# Mutating a minibinder against Psychroflexus glyoxalase

The target is a glyoxalase from Psychroflexus.

Target sequence: MKTRDEDIISIRVEIPNAKVSSLTLSLESFQNSTLRPIAKFQNDILLSIFENYIIRYKNAFHKLGHEEKLKYIENTVKKDSKFKNLIRGIFMGHFTIEEYKFYIENASEINKRIINLTKERLQTEIHYFEKQSAQNSSELKTP

Starting binder: QPPFTDEELAAYIAEVREMLARVSEEDDSEAAKRLRHLGIFLEVYEQSGNPAAIQDPIRNYYAAQ

Structure prediction before any mutation:
């Protein structure tokens, strides 16, 4: 039976294994070897979380212009404490024990990287949320 | 519903800014969460200059009162 850490590693997107012990090299290596694979693996749930966030706040997001949508995403991810905590939990739940130990020692910097990766991913996938607008309009006609 | 006039928006925005200045960061009530979320839209409006960004968020906030 595989350990939890072995199972976690086996489900990530394949990226060259470049784990580094040095702090100066480790932050960039940690982002590339740990954070980016987790963000890619978790793509669909990150989109679904933001999709639900839009609905929770009455779909006002959909009435914004494109540049305003990008600003809204950035402001939400950087400033909504509950949203930030949820996102960080999604990443931390996919750390190996050794990755979590490294995270504790570097939490401020790694948290900033998690938030920026999430912001960039949601902004890049903005067309996903535009499909939500069309689908929500159709569903409102049904009930 | 007709959009708020510029003067009506200015009055609501002033009130929202005053409420945001008074709300504690540790207040986890639904009212505080709704107010802070309105603050996120207010920032979008301030960054874009587009009154349309804040029309529905203000209307939704005060309709729930």
């Amino acid at each position: 039976m595989k350990t939890r850490d072995e199972d976690i590693i086996s489900i990530r997107v394949e990226i060259p294994n470049a784990k580094v012990s040095s702090l100066t090299l480790s932050l960039e290596s940690f982002q590339n070897s740990t954070l980016r694979p987790i963000a890619k693996f978790q793509n669909d749930i990150l989109l679904s979380i933001f999709e639900n966030y839009i609905i929770r706040y009455k779909n006002a997001f959909h009435k914004l212009g494109h540049e305003e949508k990008l600003k809204y995403i950035e402001n939400t991810v950087k400033k909504d404490s509950k949203f930030k905590n949820l996102i960080r939990g999604i990443f931390m739940g996919h750390f190996t024990i050794e990755e979590y130990k490294f995270y504790i020692e570097n939490a401020s910097e790694i948290n900033k990287r998690i938030i920026n990766l999430t912001k960039e991913r949601l902004q890049t996938e903005i067309h996903y949320f535009e499909k939500q607008s069309a689908q929500n309009s159709s569903e409102l006609k049904t009930p | 519903q007709p959009p708020f006039t510029d003067e009506e928006l200015a009055a609501y925005i002033a009130e929202v800014r005053e409420m945001l200045a008074r709300v504690s960061e540790e207040d986890d009530s639904e009212a505080a969460k709704r107010l802070r979320h309105l603050g996120i839209f207010l920032e979008v409006y301030e960054q874009s200059g587009n009154p349309a960004a804040i029309q529905d968020p203000i209307r939704n906030y005060y309709a729930a009162q």

All structures and binding outcomes here are computed predictions, not measurements.

## Helix 2 and the target's aromatic patch

The first mutant is Y12->L + V16->I + H37->N + F41->D. Binder Y12 and V16 make no steady target contact. H37 lies against target Y53, Y57 and Y72, hydrogen-bonding to the last, and F41 rests on target A60, L64 and Y72. Following these mutations, the complex is predicted to be far less stable, and the starting design remains the incumbent. No reliable binding mode emerges. I suspect the carboxylate at hydrophobic position 41, though nothing isolates it.

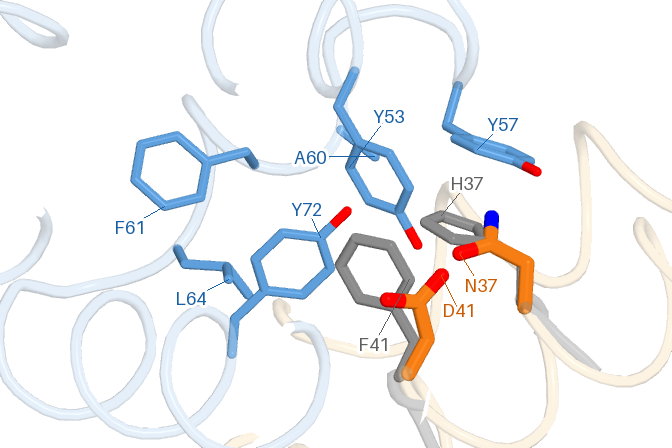
H37->N + F41->D laid onto the incumbent's pose near target Y53, Y57, L64 and Y72, with old side chains gray, new ones orange and target residues blue. Only one of the repeated predictions is pictured each time, with dashes for its possible hydrogen bonds; the text follows the consensus of the predictions, so the two can differ.

Next comes F41->Y + Q47->M, where binder Q47 touches target K71 and hydrogen-bonds to N75. Predicted engagement of the target intensifies greatly, and this becomes the incumbent. Y41 keeps the phenylalanine's packing and adds a hydrogen bond to the backbone of target F61, while M47 lies against target E68 and K71. Tyrosine plausibly suits a hydrophobic site with a polar edge, but either mutation could contribute.

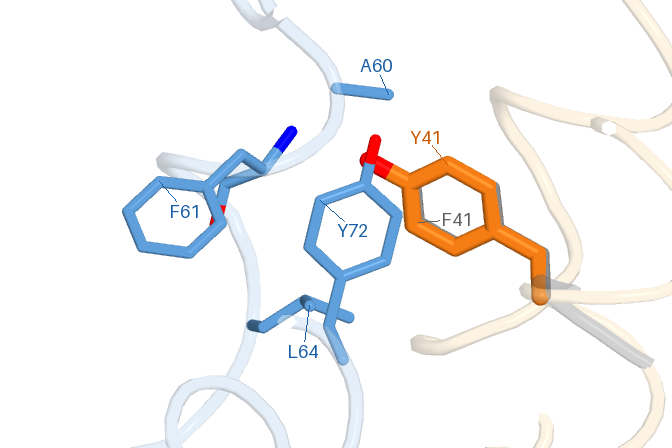
F41->Y among target A60, F61, L64 and Y72.

H37->R + Y41->K + M47->F + D56->S replaces both new residues, the histidine on the target's tyrosines, and an aspartate salt-bridged to target K63. It leaves a much weaker predicted binder, with no dependable pose, and is dropped. Adding positive charge against a lysine-rich surface while removing the ring at 41 is a likely cause.

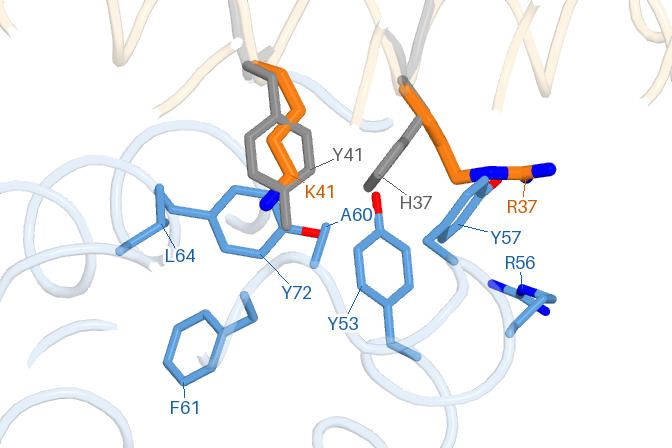
Y41->K + H37->R laid onto the incumbent's pose near target R56, Y57, L64 and Y72.

## The charged rim and neighboring packing

In K33->D + A53->V, the binder's lysine sits near the like charge of target K82, and its alanine only grazes target L64 and E68. I'd call this a predicted winner for binding, and both mutations carry forward. D33 forms salt bridges with target R56 and K82, and V53 settles against L64 and E68. Binder D28 trades its salt bridge with K82 for a backbone hydrogen bond. Charge pairing and fuller packing may both help.

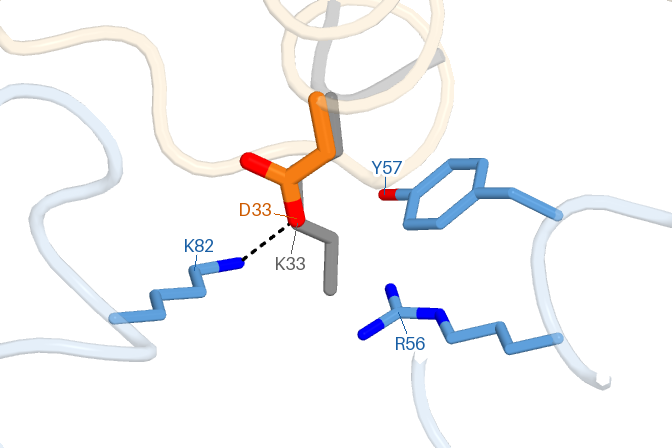
K33->D beside target R56, Y57 and K82.

I40->M + Y41->E + E43->L + D56->W alters the binder's tyrosine, its isoleucine on target Y72 and N75, and the acids paired with target K79 and K63. Compared with the incumbent, it shows a large loss of predicted affinity. It cannot be placed reliably, perhaps because the ring and the salt bridges go together.

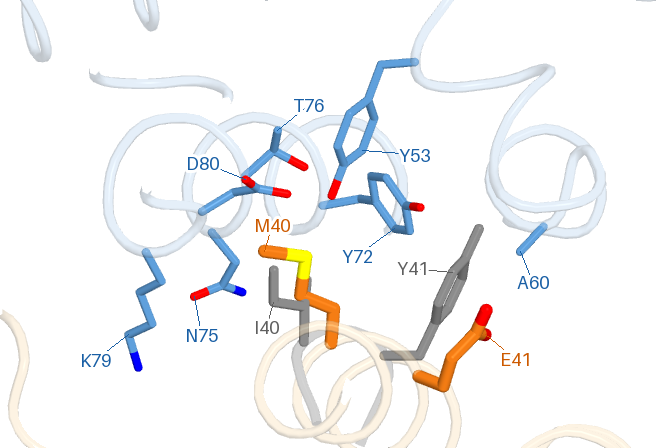
I40->M + Y41->E with target A60, Y72, N75 and K79.

In M47->D + Q55->Y, binder M47 rests on target E68 and K71, while Q55 has no lasting partner. Computed affinity falls far below the incumbent's. D47 gains a salt bridge to K71 but loses the packing on E68, binder S48 loses its hydrogen bond to E68, and Y55 stays unengaged. An acid so near target E68 may cost more than the bridge returns.

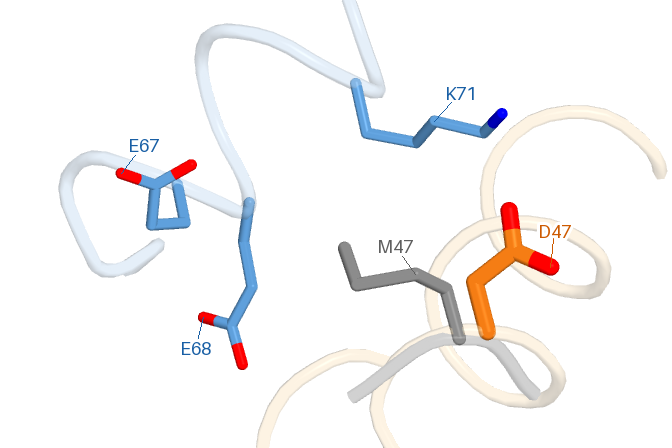
M47->D beside target E67, E68 and K71.

I40->T + E43->D shortens the side chain on target Y72 and N75 and the one paired with target K79. The modelled complex is much less stable. T40 touches only Y72, D43 keeps the K79 bridge and hydrogen-bonds to N75, and binder D33 loses its bridge to target R56. My guess is that thinner hydrophobic packing at 40 matters most.

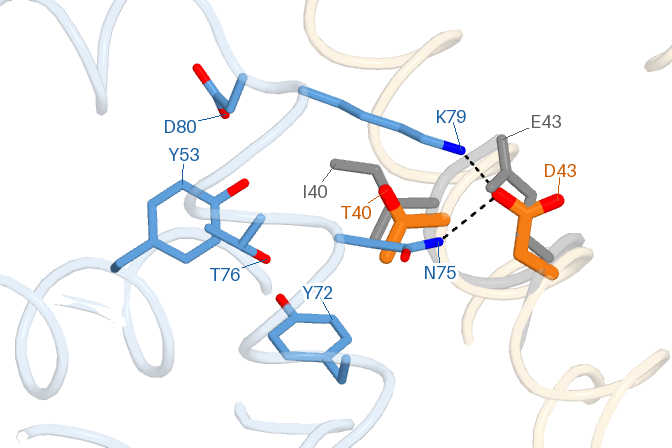
I40->T + E43->D near target Y72, N75 and K79.

D33->V + S48->E replaces the acid bridging target R56 and K82 and the serine hydrogen-bonded to target E68. Predicted engagement wanes sharply, and no convincing pose remains. Valine cannot pair with those bases, and glutamate may repel E68, so either could be responsible.

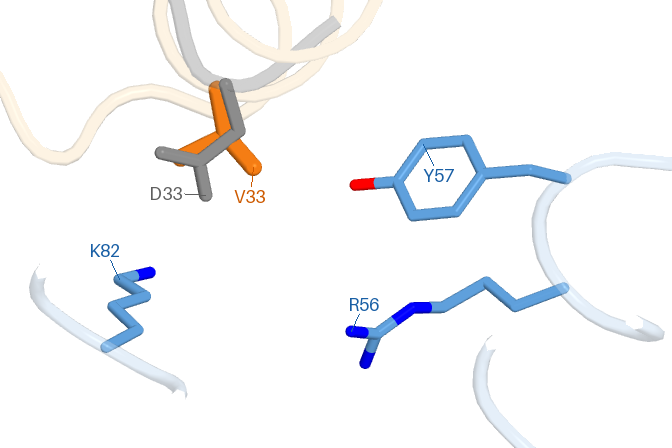
D33->V beside target R56, Y57 and K82.

## The length of helix 2 and its flanks

D33->S + Y41->R + E43->H + P57->A changes the acids facing target R56, K82 and K79, along with the tyrosine and proline that both touch target A60. The result is a far weaker predicted binder with no settled placement. The shift toward positive charge probably suits this basic surface poorly.

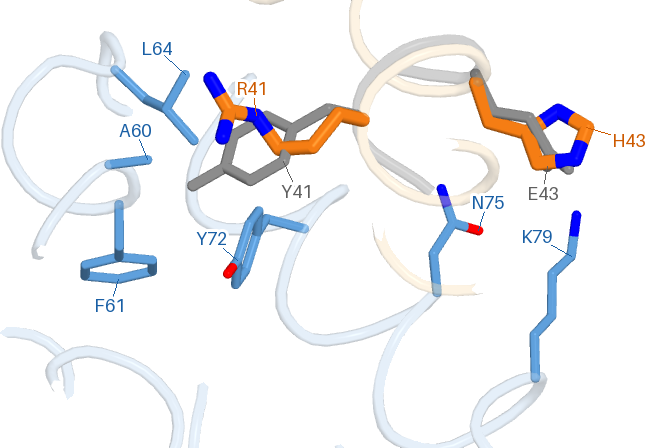
Y41->R + E43->H with target A60, L64, Y72 and K79.

D33->S + H37->I + Y41->H + M47->Q runs along helix 2, from its contacts with target R56 and K82, across the aromatic patch, to E68 and K71. I'd call it a heavy loser for predicted binding. Without a trustworthy pose, I can only suspect the lost charge at 33 and the altered fit around target Y72.

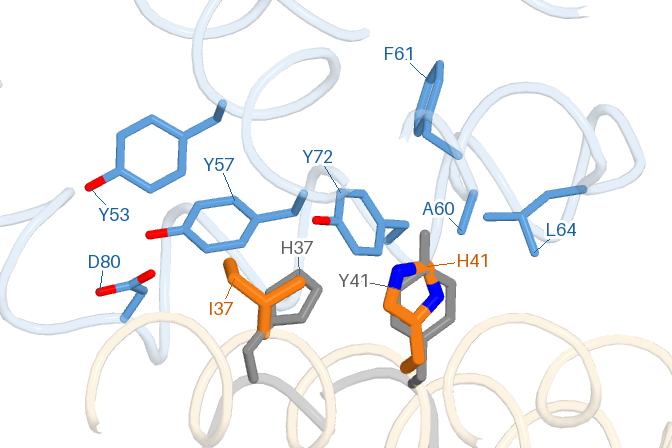
Y41->H + H37->I among target Y53, Y57, F61 and Y72.

In D28->F + E43->L, binder D28 makes a backbone hydrogen bond to target K82, and E43 pairs with target K79. Against the incumbent, the mutant shows a steep loss of computed affinity and has no well-defined pose. Leucine cannot keep the salt bridge, although the bulky loop substitution may also hurt.

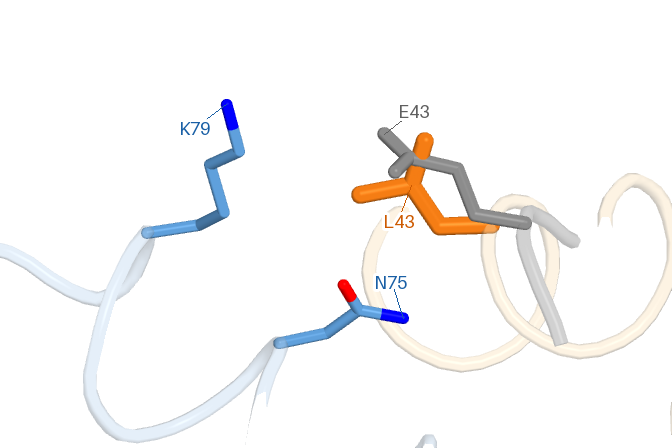
E43->L beside target N75 and K79.

D28->Q + R34->E + H37->N + M47->Q changes that same loop residue, an arginine with no steady contact, the histidine on the target's tyrosines, and the methionine on target E68 and K71. Predicted affinity increases, and this mutant becomes the incumbent. N37 hydrogen-bonds to target Y53 and Y72 while resting on Y57, which binder E34 just brushes. Q28 adds packing on target K82, and Q47 hydrogen-bonds to K71 and N75, though binder S48 loses contact with E68. An amide at 37 seems well suited to tyrosine hydroxyls, but the credit is shared. Its presence here suggests that the first mutant suffered from its other mutations.

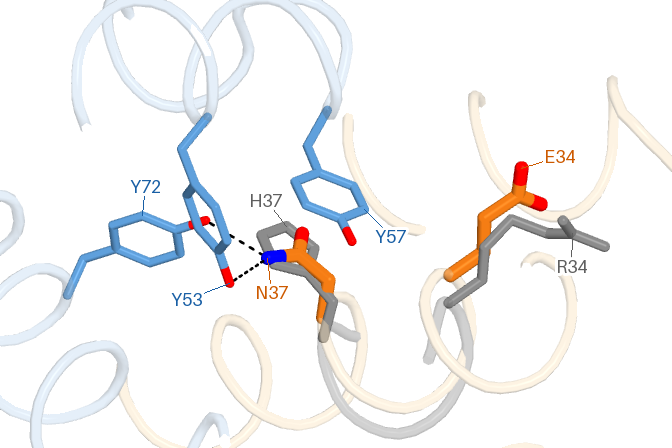
H37->N + R34->E near target Y53, Y57 and Y72.

E34->P + Y41->F alters the glutamate brushing target Y57 and the tyrosine bonded to the backbone of target F61. Following these mutations, the complex is predicted to be far less stable. P34 still grazes Y57, and F41 keeps the packing without the hydrogen bond. That argues for the hydroxyl, although proline may also strain helix 2.

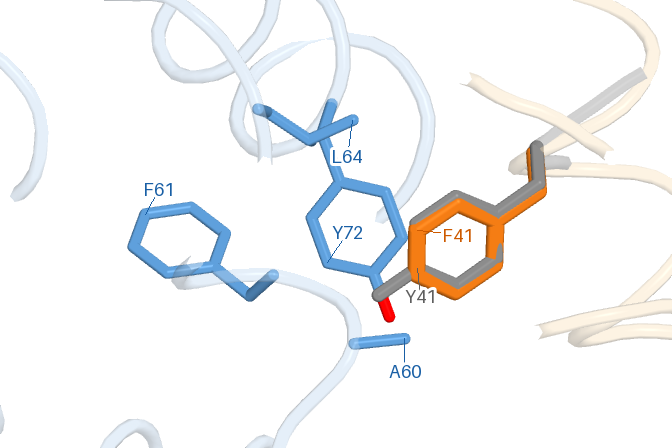
Y41->F among target A60, F61, L64 and Y72.

E34->K + E43->I replaces the acids near target Y57 and K79. Modelled engagement drops steeply, leaving the binding mode uncertain. The likely trouble is electrostatic, since K79 loses its partner and the binder gains a lysine.

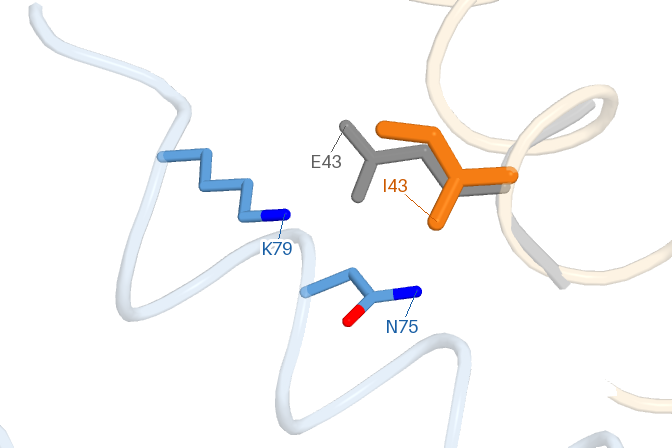
E43->I laid onto the incumbent's pose beside target N75 and K79.

## Helix 3 and the central contacts

In E30->L + N60->V, binder N60 touches target K58. E30, paired with target R56 at the start, has no steady contact in the incumbent. The mutations leave a much weaker predicted binder. V60 still touches K58 and L30 remains unengaged, so the contacts do not explain this result.

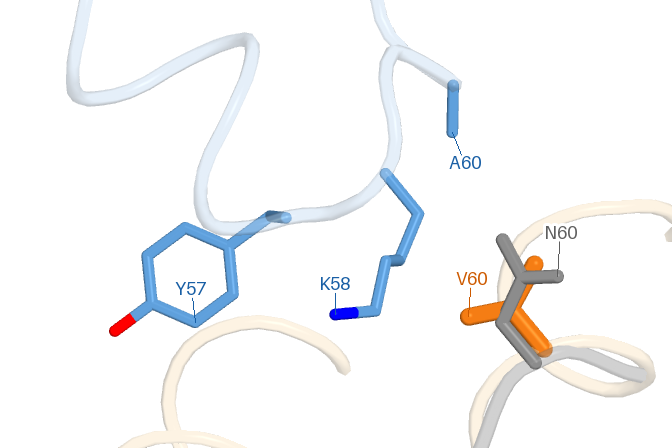
N60->V near target Y57, K58 and A60.

E34->S + N37->L + Y41->F + V44->I changes the binder residues along the aromatic patch and the valine against target E68, K71 and Y72. I'd call it a predicted loser by a wide margin, and no credible pose appears. Leucine and phenylalanine cannot supply the side-chain hydrogen bonds at 37 and 41, and isoleucine may crowd position 44.

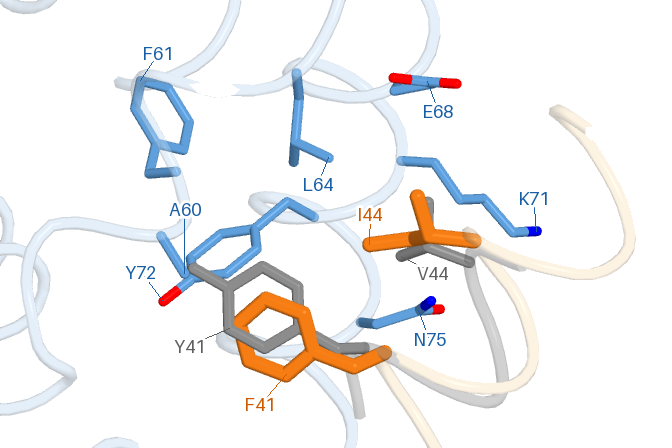
V44->I + Y41->F with target F61, L64, E68, K71 and Y72.

E43->D + D56->S alters the acids paired with target K79 and K63. It shows about the same predicted affinity as the incumbent, which stays in place. D43 retains its salt bridge, and S56 holds K63 through packing and a hydrogen bond. This tolerance points toward I40->T as the costlier half of the earlier I40->T + E43->D.

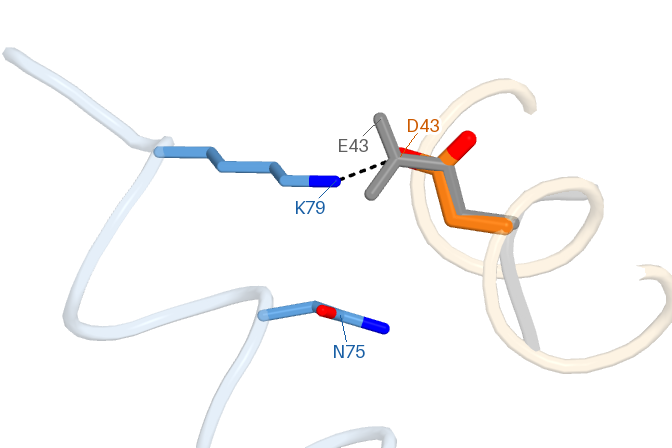
E43->D beside target N75 and K79.

N37->V + I40->L + Y41->V + D56->E replaces binder residues surrounding target Y72 and lengthens the acid facing target K63. Computed affinity decreases greatly relative to the incumbent, and the binder finds no reliable position. The valines offer neither side-chain hydrogen bonds nor a ring, which probably undermines the center of the interface.

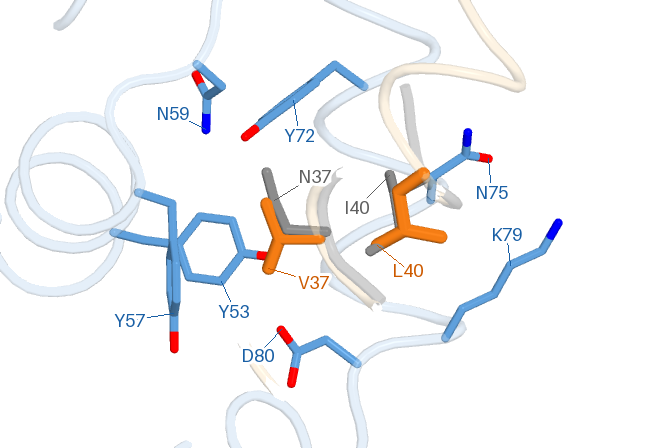
I40->L + N37->V near target Y53, Y57, Y72 and N75.

## The whole interface

The best design carries D28->Q + K33->D + R34->E + H37->N + F41->Y + A53->V, with position 47 back at glutamine. It is predicted to bind far better than the start, with a confidently modelled interface.

Final binder: QPPFTDEELAAYIAEVREMLARVSEEDQSEAADELRNLGIYLEVYEQSGNPAVIQDPIRNYYAAQ

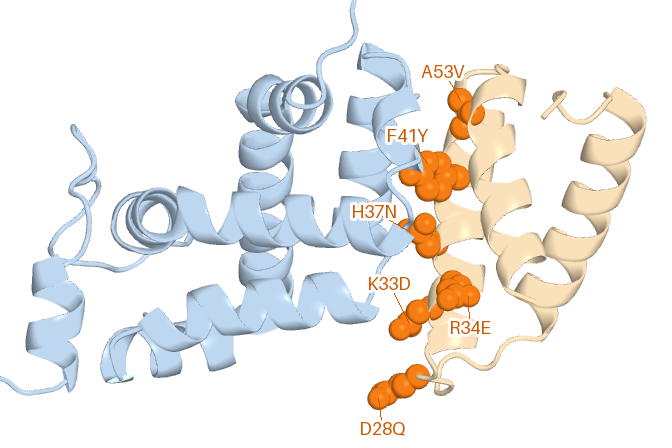
The final complex, with the target pale blue, the binder pale orange and side chains that differ from the start as orange spheres.

The predictions favor a binder whose helix 2 surrounds target Y72 with hydrophobic packing and well-placed hydrogen bonds. That means tyrosine at 41, reaching the backbone of target F61, isoleucine at 40, valine at 44, and a polar residue such as asparagine at 37 facing the target's tyrosines. Most of these preferences are inferred from combined mutations.

Around that center, they favor acids at binder 33, for target R56 and K82, and at 43, for target K79, where either length appears acceptable. Glutamine or methionine fits at 47, valine at 53 covers target L64 and E68, and aspartate or serine at 56 can meet target K63. They weigh against replacing binder Y41, putting hydrophobic residues at 33 or 43, placing acids at 47 or 48 near target E68, introducing proline into helix 2, and adding positive charge opposite this basic surface.